Interviewer: The site on ribosomal protein bL21, from a Chloroflexota bacterium, mixes greasy side chains, charges and exposed backbone. How can an 86-residue minibinder satisfy them all?

The target: MYAIIRSGGKQYRVREGDRINVDQIDLPAGSDVILDEVLIIEEDAQTKVGTPLVNGASVSATIEAHIRDKKVTYFHYKSKTRQKRMRGHRQHLTSLQINTITTG

The starting binder: EKILDVEIDGYLFRLAANPYKDDDGNLRYPIFILAYDKDGTEIISFAYLIYQDGKIVDANYDNMDPEIKKLFDEDRIQSLIEELLQ

The two are predicted to dock like this:
Amino acid sequence: MYAIIRSGGKQYRVREGDRINVDQIDLPAGSDVILDEVLIIEEDAQTKVGTPLVNGASVSATIEAHIRDKKVTYFHYKSKTRQKRMRGHRQHLTSLQINTITTG
Amino acid sequence: EKILDVEIDGYLFRLAANPYKDDDGNLRYPIFILAYDKDGTEIISFAYLIYQDGKIVDANYDNMDPEIKKLFDEDRIQSLIEELLQ
């Protein structure tokens, strides 16, 4: 069984027990969250497609960490990015442990 | 809702749609392309498209492996959507 959820305008495939990285959620690490924008539930051969959300479906998750985007390109960019103004495009991610998928 | 299963290059795909009206009253066809592993048991990639007025008006392939995505040129996608919605 899996779900496709929408978080931060992006879509993610999840199963119970997965760990995924999503765009930042502004809650502390250790927080429990309910992800209620479920677009698809698939269980066995059955696909339940939302209009656009599947009614009564949700995903329970725990925030485990907040991760800064660290595209370290030093392997290929010897002196190209010599400075630290990298910056207009830091991506802040939140690591979620997926606990339970409720199918509605 | 509408489901179409198809095999391409040894991969199983499921196209799934459930049309709805948006807040402006427009009929939209959100279409998921679900790619399964070679055993057909796990989804390994997916795409999300919006089909409206006979054409794809938005597409998100960020979650599709490039090797799998190259199996879907625009003509193939259009044909599969038309078959799905018949």
């Amino acid at each position: 069984m899996y779900a496709i959820i929408r978080s931060g305008g992006k879509q993610y495939r999840v199963r119970e027990g997965d760990r995924i990285n999503v765009d930042q959620i502004d809650l502390p690490a250790g927080s429990d969250v309910i992800l209620d924008e479920v677009l698809i539930i698939e269980e066995d051969a059955q696909t339940k497609v939302g209009t656009p959300l599947v009614n009564g479906a949700s995903v329970s998750a725990t925030i485990e960490a907040h991760i800064r985007d660290k595209k370290v390109t030093y392997f290929h960019y010897k002196s190209k990015t010599r400075q630290k103004r990298m910056r207009g495009h830091r991506q802040h991610l939140t690591s979620l442990q997926i606990n339970t998928i409720t199918t509605g | 809702e509408k489901i179409l299963d198809v095999e391409i290059d040894g991969y199983l795909f499921r196209l799934a749609a459930n049309p709805y009206k948006d807040d402006d009253g427009n009929l939209r066809y959100p279409i998921f392309i679900l790619a399964y592993d070679k055993d057909g048991t796990e989804i390994i990639s997916f795409a999300y498209l919006i089909y409206q007025d006979g054409k794809i008006v938005d597409a998100n392939y960020d979650n599709m492996d490039p090797e799998i995505k190259k199996l879907f040129d625009e003509d193939r996608i259009q044909s599969l959507i038309e078959e799905l919605l018949q």

Designer: Each trial probes that against the incumbent, the best design so far. All structures and outcomes are computed, with no experiment behind them.

Interviewer: If the starting binder acquires I44E/Y48S, which way does binding move?

Designer: Upward, the prediction says. Loop residue Ile44 has no steady contact, whereas Glu44 forms a salt bridge with target Arg13. Ser48 hydrogen-bonds to target Gln11, which Tyr48 only grazes, although binder Asn60 loses its bond there. Both changes stay.

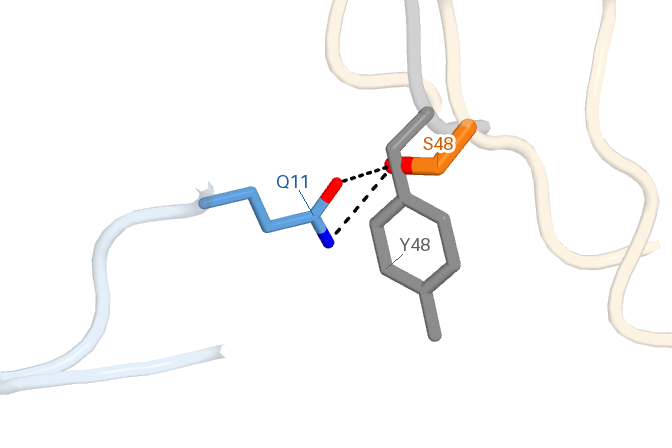
Y48S beside target Gln11, with the old side chain gray, the new one orange and target residues blue. The close-ups each come from a single predicted structure, whose polar contacts are dashed; the text counts only contacts that most of the models share.

Interviewer: How does E1Q/P30I change affinity?

Designer: It is predicted to raise it greatly. Glu1 hydrogen-bonds to the backbone of target Val49; Gln1 also bonds to that of Thr47. Pro30 scarcely reaches the target, while Ile30 rests against its Pro52. Both carry forward, sharing the credit.

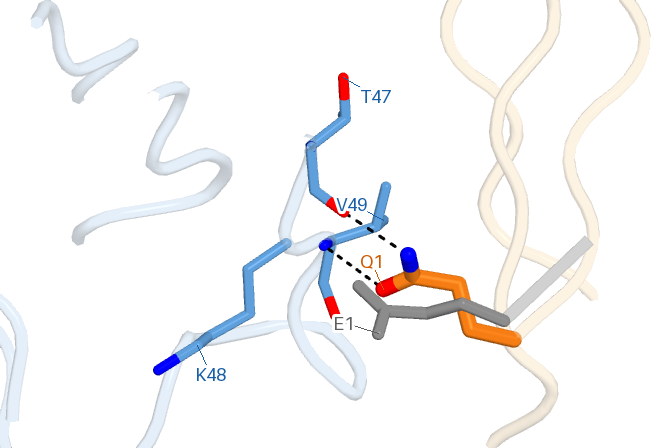
E1Q with target Thr47, Lys48 and Val49.

Interviewer: Weaker or stronger with R14K/F32P?

Designer: Far weaker in the model, with no reliable placement. Binder Arg14 normally hydrogen-bonds to target Thr47 and the Ala45 backbone, while Phe32 covers target Ile4, Leu39, Ile40 and Val49. Proline removes that ring and may disrupt the strand.

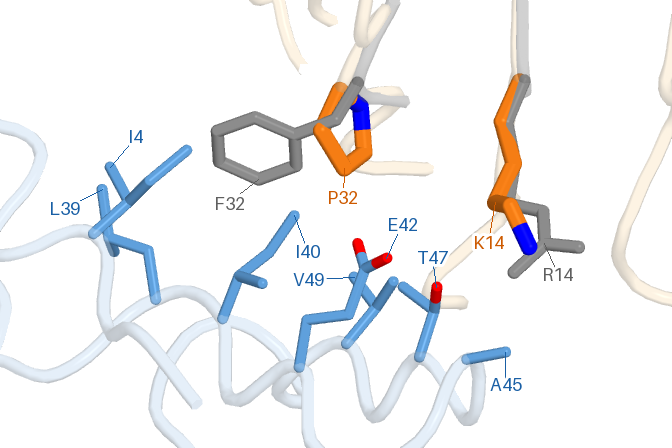
R14K/F32P laid onto the incumbent's pose, near target Ile4, Leu39, Ile40, Ala45 and Thr47.

Interviewer: Does A17N/E44D help or hurt?

Designer: It is expected to hurt. Position 17 skims target Val49 either way, and position 44, by now only brushing target Arg13, still does so. These contacts don't explain the loss.

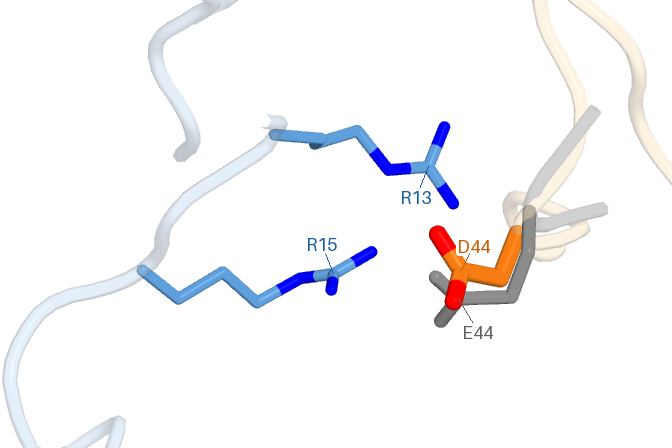
E44D near target Arg13 and Arg15.

Interviewer: Suppose the incumbent takes P19A. Where does binding go?

Designer: Up, by prediction, so Ala19 stays. Both residues hardly meet target Thr51, but neighboring Asn18 regains packing against target Val49. Removing proline perhaps lets the strand settle.

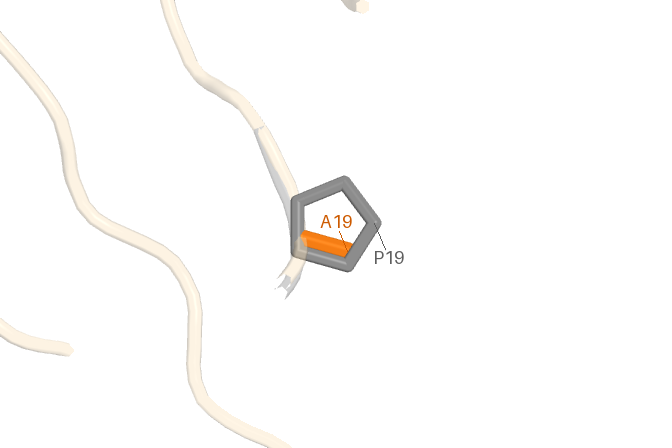
P19A, with no target residue close enough to draw.

Interviewer: What does Q1E/Y36R/F72S do to affinity?

Designer: It probably lowers it. Glu1 gives up the bond to target Thr47's backbone. Arg36 finds no steady partner, whereas Tyr36 hydrogen-bonds to target Glu42. Position 72 stays off the interface.

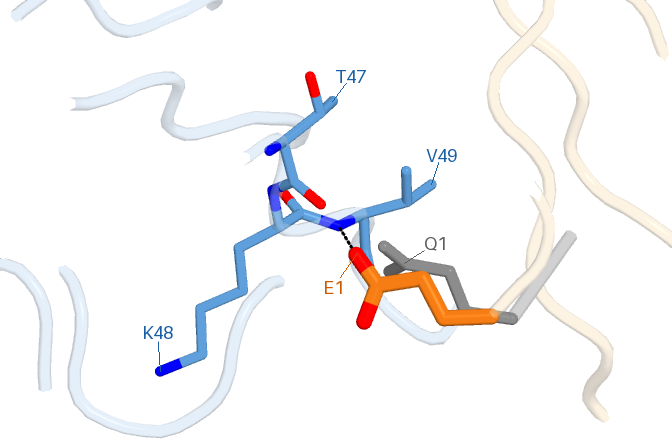
Q1E with target Thr47, Lys48 and Val49.

Interviewer: Is the binder weaker or stronger with Y36L/I43D?

Designer: Much weaker as modelled, with no trustworthy pose. Leucine cannot keep Tyr36's bond to target Glu42. Ile43 bonds to target Arg13 through its backbone, and aspartate might unsettle that loop.

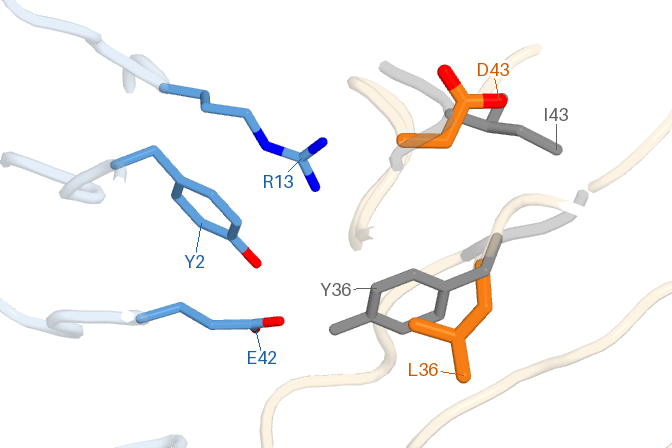
Y36L/I43D laid onto the incumbent's pose, near target Tyr2, Arg13 and Glu42.

Interviewer: Does F32Y help or hurt?

Designer: It hurts, computationally. The ring keeps target Ile40 and Val49 but loses Ile4 and Leu39, and binder Tyr20 and Ile30 leave target Pro52. A hydroxyl seems unwelcome on this greasy patch.

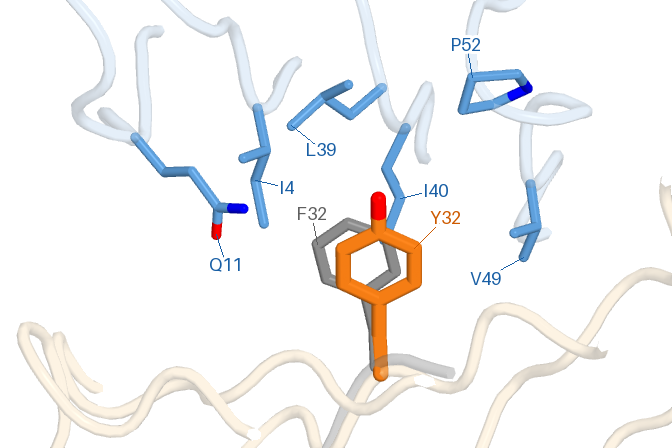
F32Y among target Ile4, Leu39, Ile40, Val49 and Pro52.

Interviewer: Given R14H/F46I, which way would binding move?

Designer: Sharply downward in the prediction, leaving no credible pose. Histidine lacks Arg14's reach, and isoleucine lacks the flat face that Phe46 lays across target Ile4, Gln11, Tyr12 and Arg13. Either could be responsible.

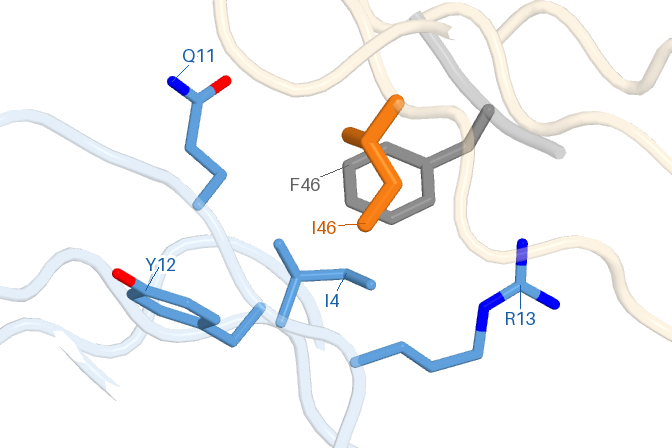
F46I with target Ile4, Gln11, Tyr12 and Arg13.

Interviewer: How does A17L/N63F affect affinity?

Designer: Predicted affinity plunges, and placement becomes uncertain. Leucine adds bulk where Ala17 just grazes target Val49. Phenylalanine cannot replace loop residue Asn63's hydrogen bond to the backbone of target Gln11.

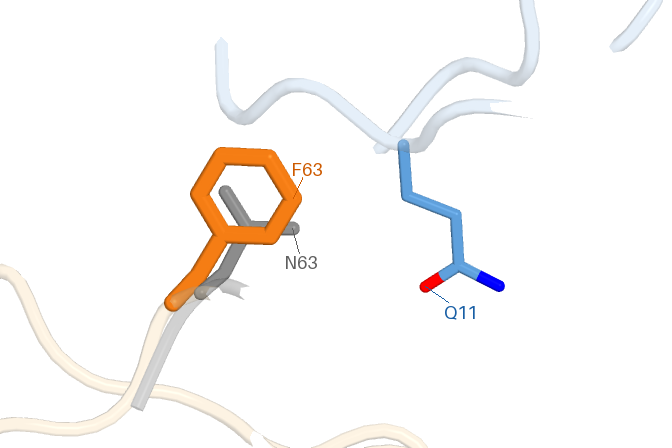
N63F beside target Gln11.

Interviewer: Weaker or stronger with F32L/E42D/F46L?

Designer: Far weaker, the model suggests, without a dependable pose. Both rings shrink to leucines, probably covering the surface around target Ile4 less well. Binder Glu42 lies against target Tyr2 and near the target's own Glu42; aspartate retains that like charge.

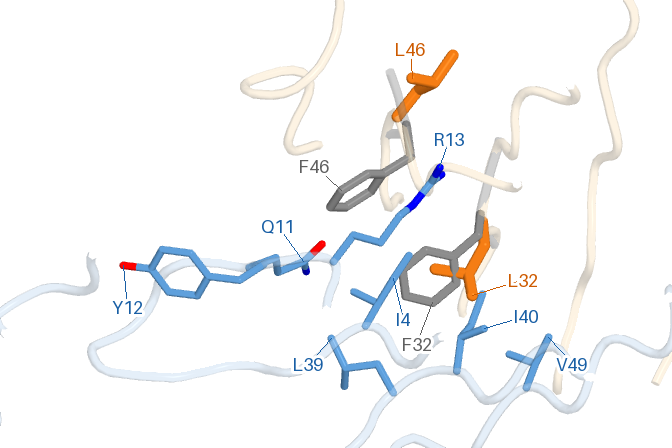
F32L/F46L laid onto the incumbent's pose, near target Ile4, Gln11, Arg13, Leu39 and Ile40.

Interviewer: Does N63L help or hurt?

Designer: It is predicted to hurt badly. Leucine touches target Gln11 but cannot make Asn63's bond to its backbone, and binder Phe46 loses target Arg13. That bond appears important, consistent with the N63F variant.

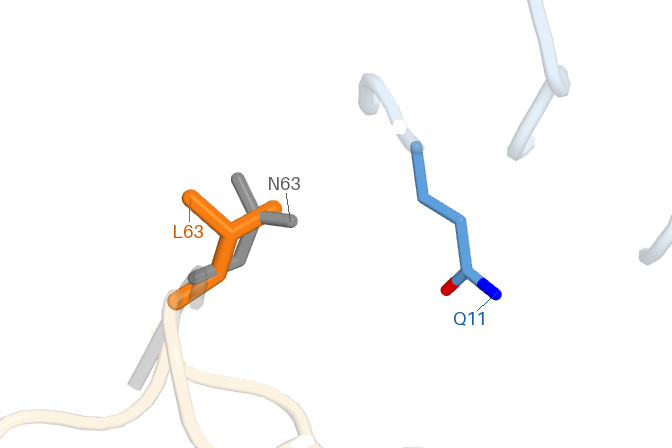
N63L beside target Gln11.

Interviewer: If the incumbent acquires A16V/Q78R, where does binding head?

Designer: Downward, most likely. Val16 presses against target Thr47 and Val49, which alanine hardly reaches, while helix position 78 stays out of contact. The added packing leaves the decline unexplained.

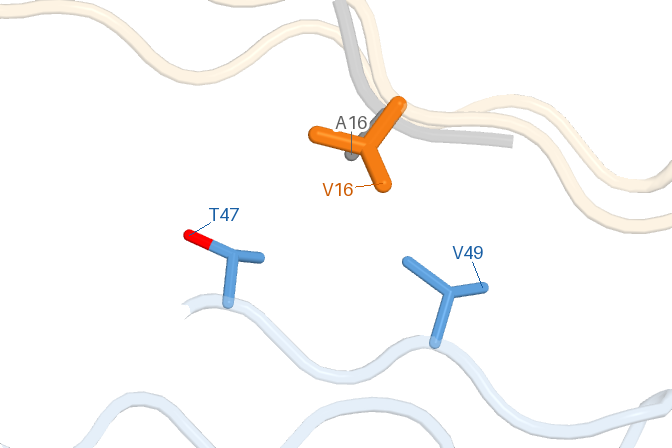
A16V with target Thr47 and Val49.

Interviewer: How does Y36R/E42P/I68Y change affinity?

Designer: It raises predicted affinity, and all three carry forward. Arg36 replaces tyrosine's hydrogen bond with a salt bridge to target Glu42, which binder Arg14 now pairs with too. Pro42 keeps the contact with target Tyr2 but sheds the repelling charge. Helix position 68 makes no steady contact.

Arg36 goes unpaired in the earlier trial, so removing the binder's nearby acid may be what lets it engage.

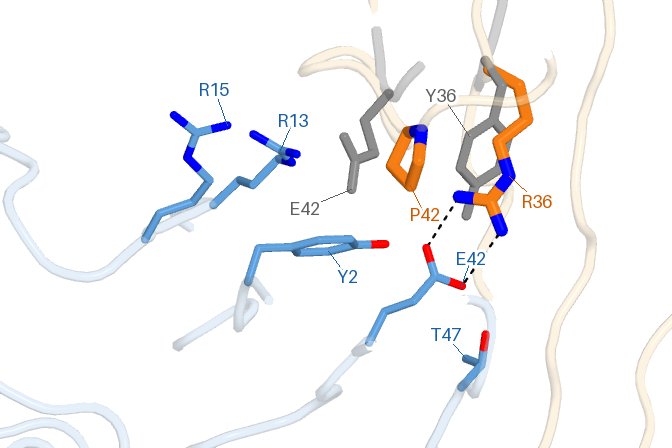
Y36R/E42P with target Tyr2, Arg13 and Glu42.

Interviewer: Weaker or stronger with I30Q/E44D?

Designer: Neither, as computed, so the incumbent stays. Gln30 keeps isoleucine's packing on target Pro52 and adds bonds to the Gly50 and Pro52 backbone. Asp44 forms a salt bridge with target Arg13, which Glu44 merely leans on. The cost of shedding water may offset these gains.

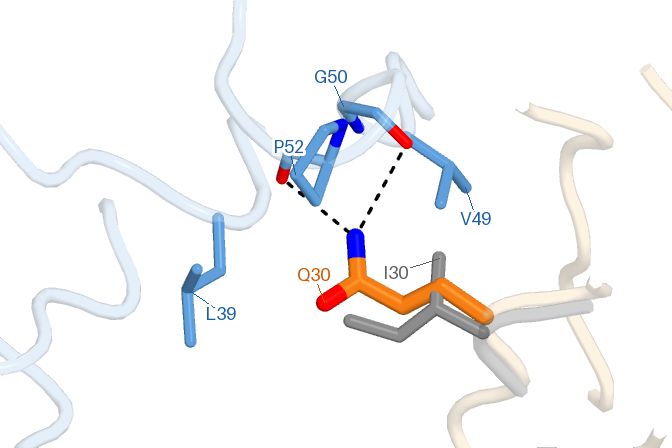
I30Q with target Val49, Gly50 and Pro52.

Interviewer: Does Y20R/R36F help or hurt?

Designer: It hurts severely in the model, which finds no convincing pose. Tyr20's ring on target Thr51 and Pro52 gives way to a flexible charge, and phenylalanine cannot form Arg36's salt bridge with target Glu42.

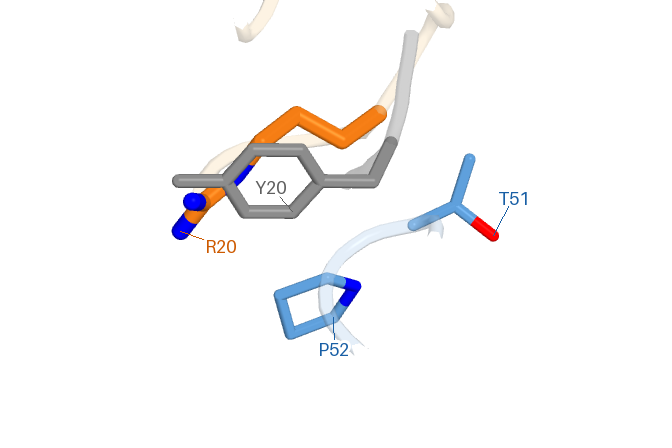
Y20R with target Thr51 and Pro52.

Interviewer: With A16L/F46Y, which way would binding move?

Designer: Steeply down, by prediction. Leu16 presses on target Thr47, while binder Ile3 loses that contact and Arg14 loses its salt bridge, suggesting crowding. Tyr46 keeps target Ile4 and hydrogen-bonds to Gln11, but gives up Phe46's packing on Gln11 and Arg13.

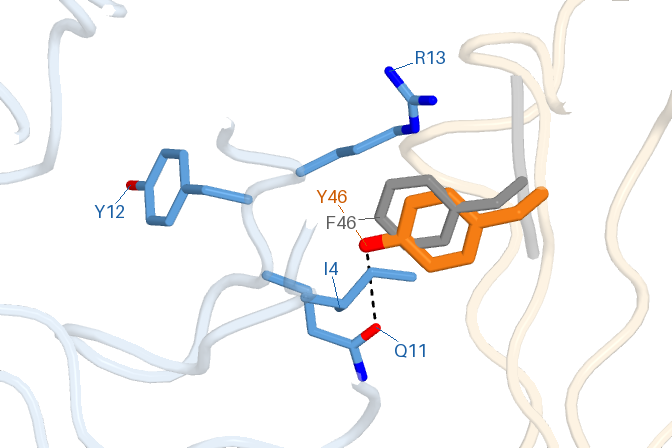
F46Y with target Ile4, Gln11, Tyr12 and Arg13.

Interviewer: Which design comes out best overall?

Designer: The one carrying E1Q/P19A/P30I/Y36R/E42P/I44E/Y48S/I68Y. Its predicted binding is far better than the starting binder's, and its interface is confidently modelled.

Its sequence: QKILDVEIDGYLFRLAANAYKDDDGNLRYIIFILARDKDGTPIESFASLIYQDGKIVDANYDNMDPEYKKLFDEDRIQSLIEELLQ

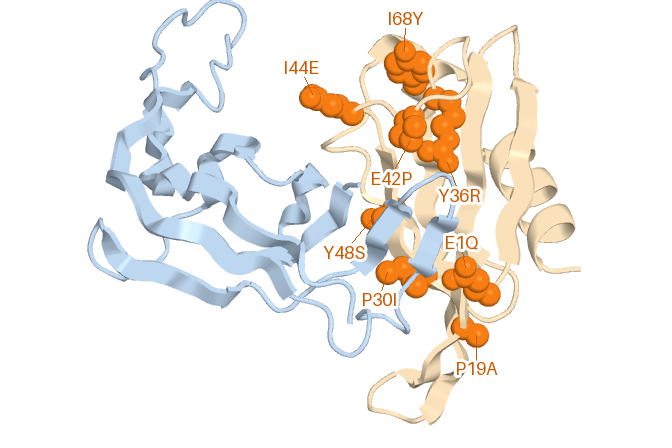
The final complex, with the target pale blue, the binder pale orange and side chains that differ from the start as orange spheres.

Interviewer: So what does this target want from a binder?

Designer: The predictions favor phenylalanines at binder positions 32 and 46, covering the surface around target Ile4, with Tyr20 and Ile30 against target Pro52. Around these, they favor hydrogen bonds from binder Gln1, Asn18 and Asn63 to the target's backbone, and from Ser48 to target Gln11. Arginines at 14 and 36 complement target Glu42, with an uncharged residue at binder position 42 and an acid at 44 near target Arg13.

They most clearly disfavor a hydroxyl on the ring at 32 and a greasy residue at 63. Replacing Phe46 or Arg14, or enlarging Ala16 or Ala17, also looks risky, though those changes only appear alongside others.